Client: How does a nanobody grip a site where greasy helix side chains lie among exposed backbone groups and an acidic residue? My target is an XRE family transcriptional regulator from Clostridia.

Target: MKREKLITLRKKSNLTQVQVADMVAINRSHYGFIENGERNPSFEVAHKISDAFGVTIEEAFPEEIFFGNRCYIKKQESA

Starting nanobody, numbered sequentially: DVQLQASGGGSVQAGGSLRLSCVASQNLGSMWQLGWYRQVPGSQRERVALILGAIIRYAGSVEGRFTISRDNAKNSIYLQMNNLKPEDSAVYYCRALKGSSYWGQGTQVTVSS

The predicted pose of the binder on its target:
Amino acid sequence: MKREKLITLRKKSNLTQVQVADMVAINRSHYGFIENGERNPSFEVAHKISDAFGVTIEEAFPEEIFFGNRCYIKKQESA
Amino acid sequence: DVQLQASGGGSVQAGGSLRLSCVASQNLGSMWQLGWYRQVPGSQRERVALILGAIIRYAGSVEGRFTISRDNAKNSIYLQMNNLKPEDSAVYYCRALKGSSYWGQGTQVTVSS
């Protein structure tokens, strides 16, 4: 659901969602939807977010797989 | 556009210290990710240190020896480099990131044994 890793990274940096959106040059509501799990980022956007936090894309988006510029969610077999 | 100018490089013997400076053409607020990278010929540029808000990160090879800092009044970013080793020899680049990424021109650090 929510992308908890992004929330943790942002809060540790003492930044708002608006501030992160400004840092990566995307719409503030777009970043909010990504962080809340309501929208998947393109690879380009995911890379910008990861770079802004100084982490690898695998660290920022641990449940995602990127193929080309598209984002796919890793399948969970049991919960 | 932000322009960055790095300086403070030079030659020192192993165990010595240097302080790199990077002056920006405009104010850099707390929402800027600021960093130092280094590159030896034939290799990829590697991250040495960064600062973003309350987060400071270092490459493992420099942790405990290097300190990144900023002075907003002077539009400046610093890298204090202590206990320098020959493997620290490289061209050092500062970077400022907000929306777009801006790079300094680099400053050479040479550490002799």

Consultant: The structures and binding effects are all computed, not measured, and may be mistaken. Initially, binder Leu52 in CDR2 nestles among target Ser13, Leu15, Met23 and Phe53, while Arg95 in CDR3 forms a salt bridge with target Asp51. Binder Gln33, Arg47 and Gly99 hydrogen-bond to the target's backbone.

Client: With that as the baseline, what do the binder edits Met31Ile, Gln33Val, Ile55Val and Lys98Ser do?

Consultant: Predicted binding is essentially unchanged, so the baseline stays. In CDR1, valine cannot keep Gln33's hydrogen bonds to target Asp51 and Ala52, and leans on target Met23 instead. Several other contacts fade, but binder Trp32 reaches target Leu15 and Gln19, and binder Ala54 gains a backbone hydrogen bond with target Ser13, perhaps compensating.

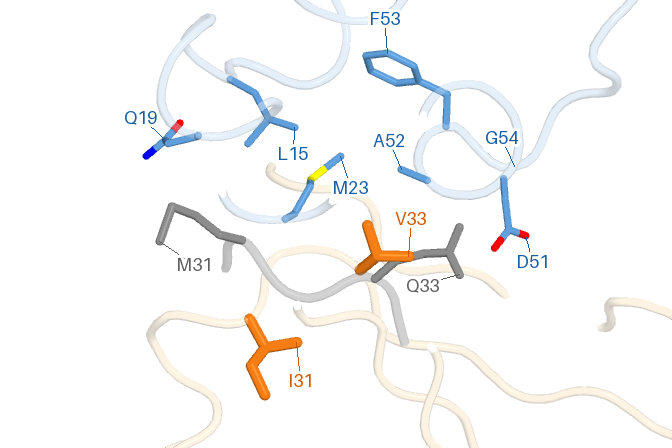
Gln33Val and Met31Ile, old side chains gray and new orange, with target residues including Gln19, Met23 and Asp51 in blue. In every panel, a dashed line is a polar contact in that particular model; the text follows the consensus of the predictions, so the two can differ.

Client: What about Leu50Arg, Leu52Met, Arg95Leu and Gly99Ser?

Consultant: Predicted binding is weaker. Leucine cannot preserve the salt bridge to target Asp51, and arginine brings charge where binder Leu50 met target Gly54. The variant has no reliable placement, and no single edit can be blamed.

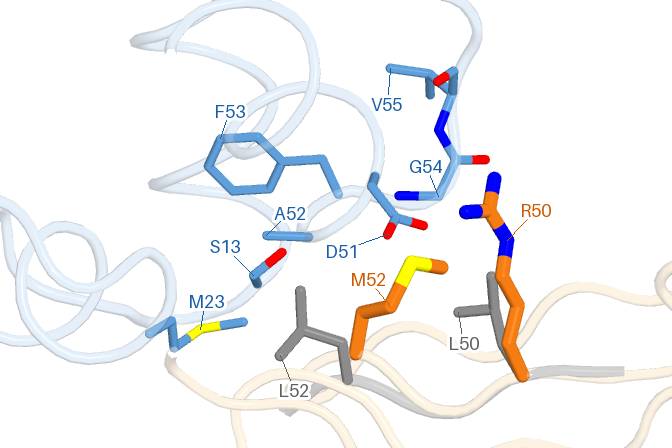
Leu52Met and Leu50Arg overlaid on the baseline pose, near target Met23, Phe53 and Gly54.

Client: And Leu50Val with Leu52Tyr?

Consultant: Predicted affinity decreases. Valine may fall short of target Gly54, while tyrosine may crowd target Leu15 and Phe53, though the new contacts are uncertain.

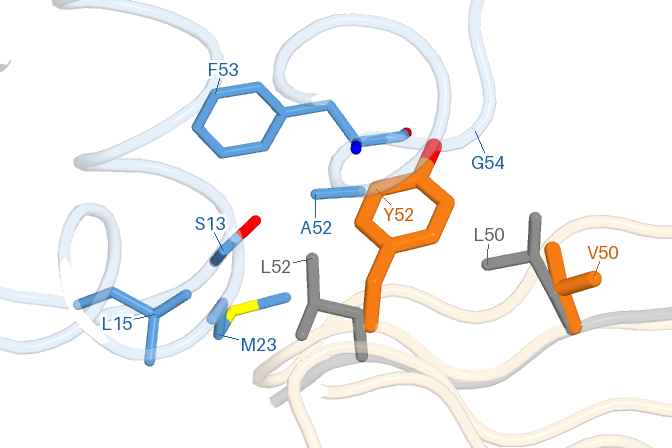
Leu52Tyr and Leu50Val superimposed on the baseline pose, beside target Leu15, Phe53 and Gly54.

Client: How does Leu52Met fare alone?

Consultant: Predicted binding is reduced, with no dependable bound arrangement. Methionine is also hydrophobic, so the patch around target Leu15 and Phe53 seems to prefer leucine's branched shape to a longer, flexible chain.

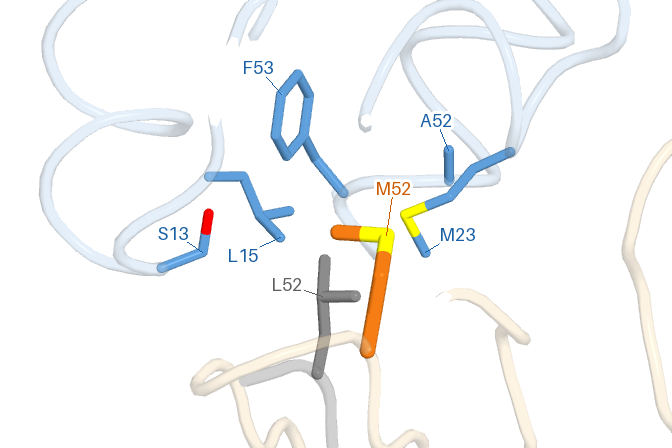
Leu52Met with target Ser13, Leu15, Met23 and Phe53.

Client: What happens with Gly53Asn?

Consultant: Predicted binding is improved, and this variant becomes the baseline. Glycine in CDR2 only grazes target Ser13. Asparagine hydrogen-bonds to the backbone of target Ser13 and Asn14 and rests against Leu15. Its amide, both donor and acceptor, plausibly suits this loop's exposed peptide groups.

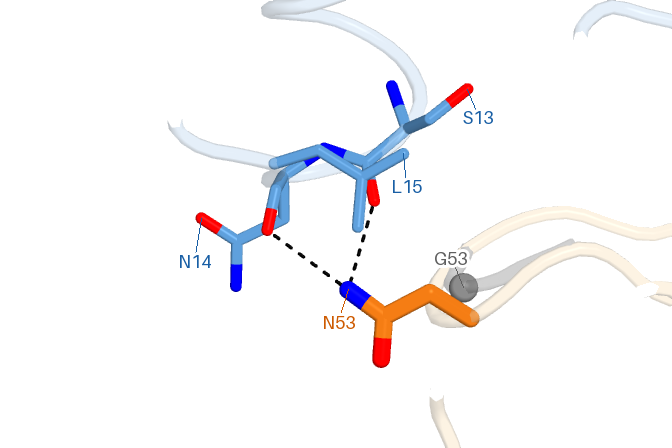
Gly53Asn beside target Ser13, Asn14 and Leu15.

Client: From there, what does Leu52Asp do?

Consultant: Predicted affinity decreases sharply. The new geometry is unclear, but a carboxylate among target Leu15, Met23 and Phe53 would probably shed water without finding a compensating charge.

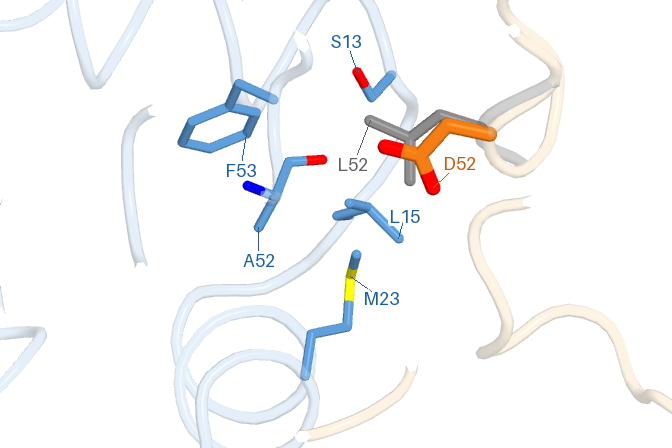
Leu52Asp laid onto the baseline pose, among target Leu15, Met23 and Phe53.

Client: And Leu52Gly with Arg95Gly?

Consultant: Predicted binding is much weaker, and the nanobody cannot be placed with confidence. Glycine removes both the leucine that meets the hydrophobic patch and the charge that pairs with target Asp51. Either loss could matter.

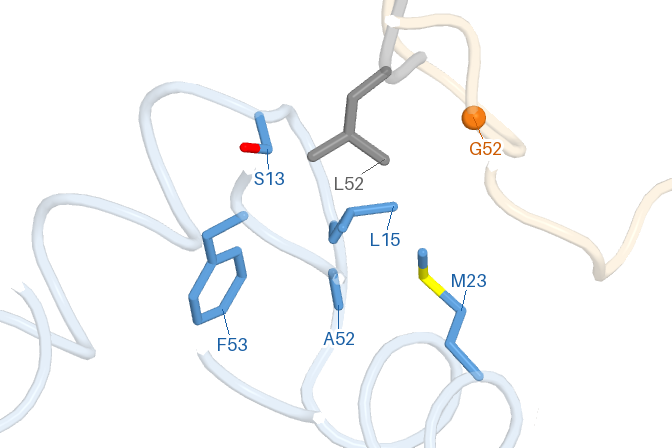
Leu52Gly near target Leu15, Met23 and Phe53.

Client: What of Asn53Ser with Arg95Asn?

Consultant: This pair greatly reduces predicted binding. Serine may be too short to reproduce asparagine's bonds to target Ser13 and Asn14, and binder Asn95 lacks the charge for a salt bridge. No trustworthy structure distinguishes these explanations.

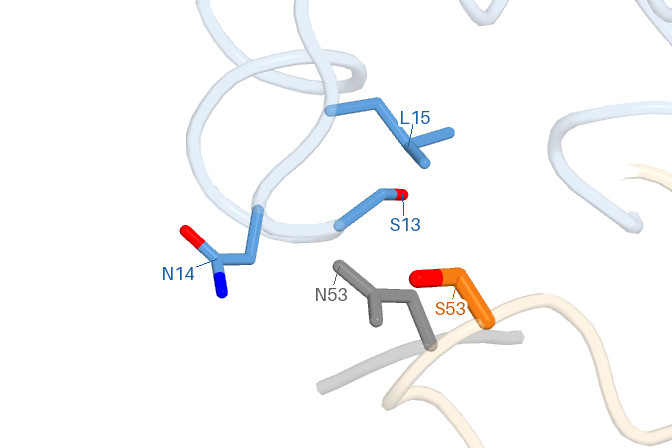
Asn53Ser with target Ser13, Asn14 and Leu15.

Client: How about Leu52His?

Consultant: Predicted binding is far weaker. Histidine's flat, polar ring probably substitutes poorly for leucine against target Leu15 and Phe53, although its position is unresolved.

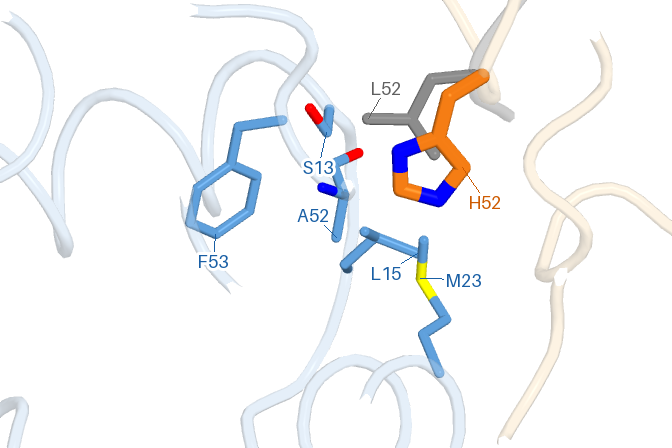
Leu52His beside target Leu15, Met23 and Phe53.

Client: And Leu52Phe with Arg57Tyr?

Consultant: Predicted affinity decreases steeply, leaving the binding mode uncertain. Phenylalanine keeps leucine's greasiness but may be too bulky. Binder Arg57 only brushes target Phe53, Gly54 and Val55, yet its replacement could contribute too.

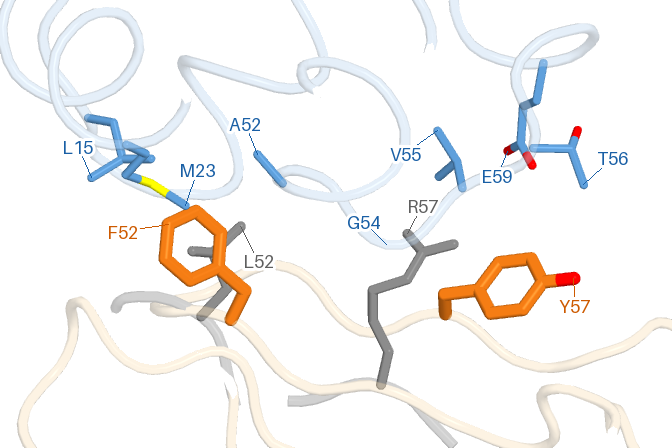
Leu52Phe and Arg57Tyr with target Leu15, Met23, Gly54 and Glu59.

Client: What do Gly29Ala and Ala54Val do?

Consultant: Predicted affinity increases greatly, and both edits join the baseline. In CDR2, alanine touches target Ser13, whereas the larger valine covers Asn14 as well. Binder position 29 makes no lasting contact either way, but nearby Trp32 now lies against target Leu15, Gln19 and Met23. Binder Met31, Leu52 and Leu97 lose contact with target Gln19, Met23 and Asp51, respectively. Wider coverage by valine or a shifted CDR1 could explain the gain; neither edit is isolated.

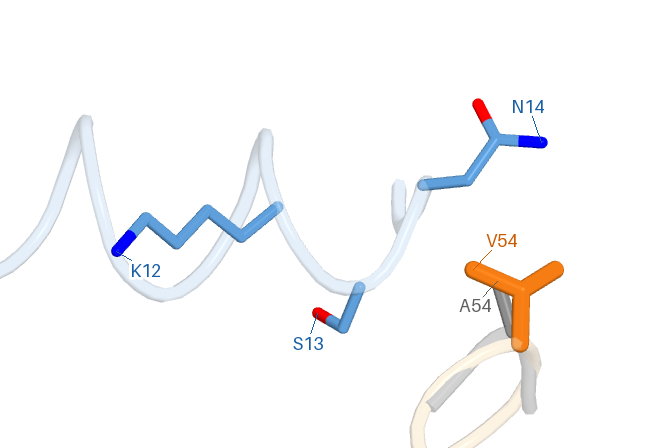
Ala54Val beside target Lys12, Ser13 and Asn14.

Client: What about Asn53Asp?

Consultant: Predicted binding is sharply reduced, with no credible placement. Aspartate has asparagine's shape, but its side chain is charged and donates no hydrogen bonds. That suggests the backbone at target Ser13 and Asn14 wants a donor.

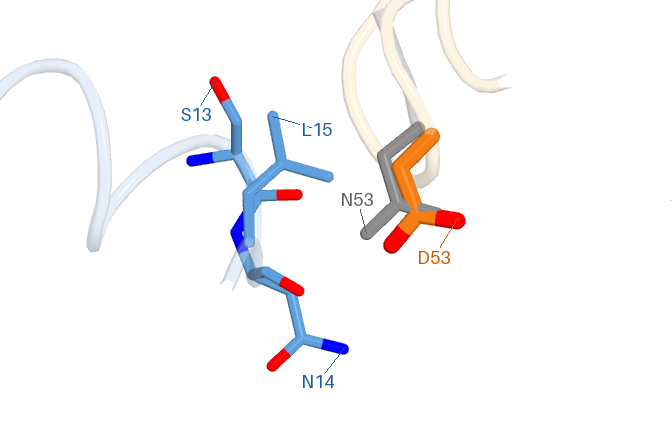
Asn53Asp near target Ser13, Asn14 and Leu15.

Client: And Ser30Gly?

Consultant: Predicted binding is about the same, so the baseline keeps serine. Neither residue at this CDR1 position holds steady contact with the target. Binder Ile55 loses touch with target Lys12, apparently at little cost.

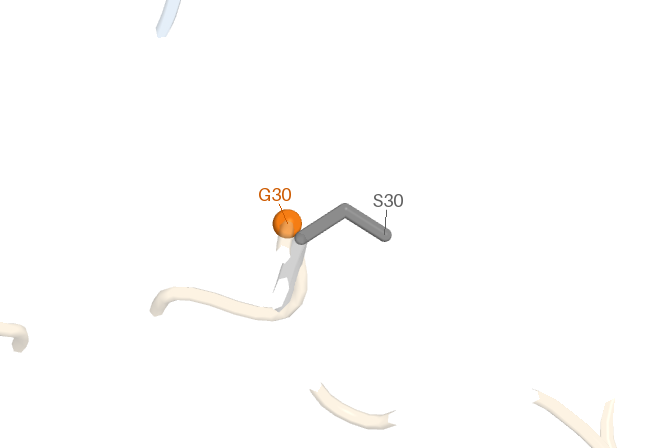
Ser30Gly, with no target residue close enough to draw.

Client: How do Met31Ile, Trp32Tyr, Ile55Val and Arg57Lys fare?

Consultant: Predicted binding is stronger, and all four enter the baseline. Tyrosine keeps tryptophan's contacts with target Leu15, Gln19 and Met23 and adds a hydrogen bond to Gln19. Binder Ile31, like methionine, has no steady partner. Binder Val55 retains target Ser13 but loses Lys12, and Lys57 gives up the backbone hydrogen bonds that arginine by now makes to target Phe53 and Gly54. Tyrosine's new bond may outweigh those losses, but the credit belongs to the group.

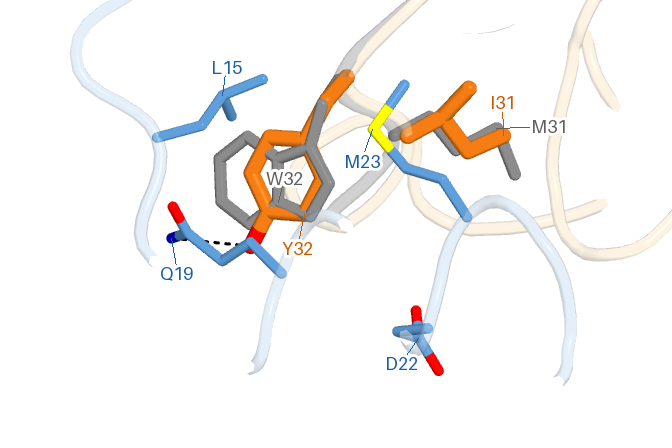
Trp32Tyr and Met31Ile with target Leu15, Gln19, Asp22 and Met23.

Client: What happens with Ser30Ala, Arg95Val, Lys98Asn and Gly99Asp?

Consultant: Predicted affinity decreases greatly. CDR3 loses two positive charges, including target Asp51's partner, and gains an acid where glycine's backbone bonded to target Met23. Repulsion from target Asp22 or loop strain is conceivable, but the new contacts cannot be established.

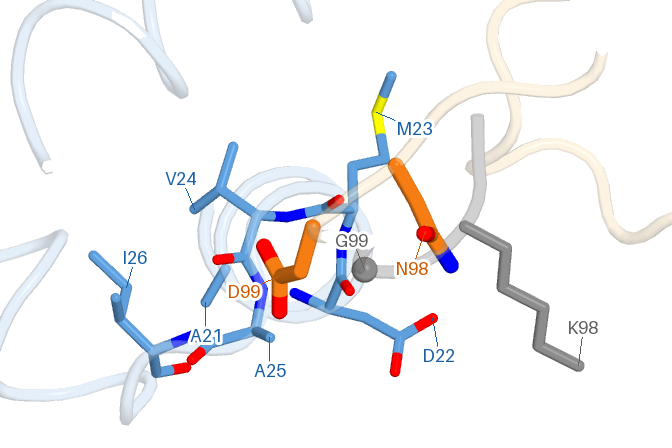
Gly99Asp and Lys98Asn overlaid on the baseline pose, near target Asp22, Met23 and Val24.

Client: And Ser30Gly, Tyr32Glu, Leu50Arg and Lys57Arg?

Consultant: Predicted binding is much weaker, without a convincing bound structure. Glutamate replaces the ring covering target Leu15 and Met23 with a charge, a likely mismatch. Binder Arg50 could also intrude where leucine skims target Gly54.

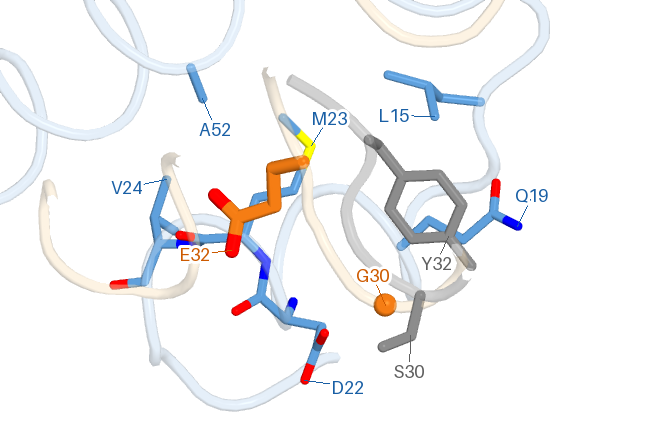
Tyr32Glu and Ser30Gly laid onto the baseline pose, with target Leu15, Gln19 and Met23.

Client: Which design comes out best overall?

Consultant: The one carrying Gly29Ala, Met31Ile, Trp32Tyr, Gly53Asn, Ala54Val, Ile55Val and Arg57Lys. Its predicted binding is far stronger than the starting nanobody's, and its interface is modelled with confidence.

Final sequence: DVQLQASGGGSVQAGGSLRLSCVASQNLASIYQLGWYRQVPGSQRERVALILNVVIKYAGSVEGRFTISRDNAKNSIYLQMNNLKPEDSAVYYCRALKGSSYWGQGTQVTVSS

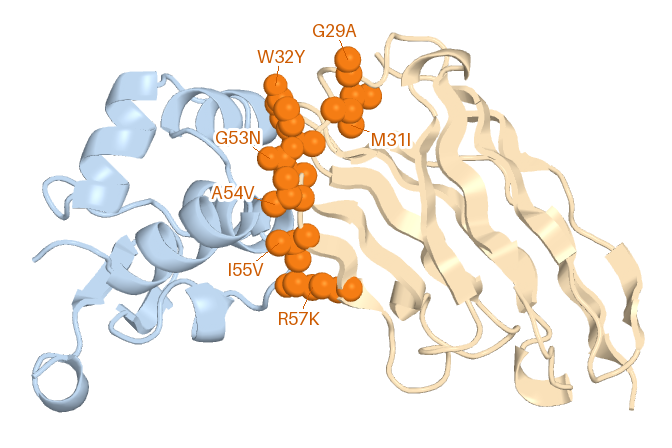
The final complex, target pale blue and binder pale orange, with side chains that differ from the start as orange spheres.

Client: So what does this target want from a binder?

Consultant: The predictions favor a CDR2 with leucine at 52 against target Leu15 and Phe53, a neutral amide at 53 for the target's loop backbone, and probably a compact hydrophobic side chain at 54. In CDR1, they favor an aromatic ring at 32, with tyrosine also bonding to target Gln19. Binder Arg95 appears worth keeping opposite target Asp51, though it is never changed alone. Binder Gln33, Arg47 and Gly99 supply further hydrogen bonds to the target's backbone, while position 30 tolerates glycine. The predictions argue against replacing binder Leu52, even with methionine, against aspartate at 53 and, less certainly, against introducing charge at 32, 50 or 99.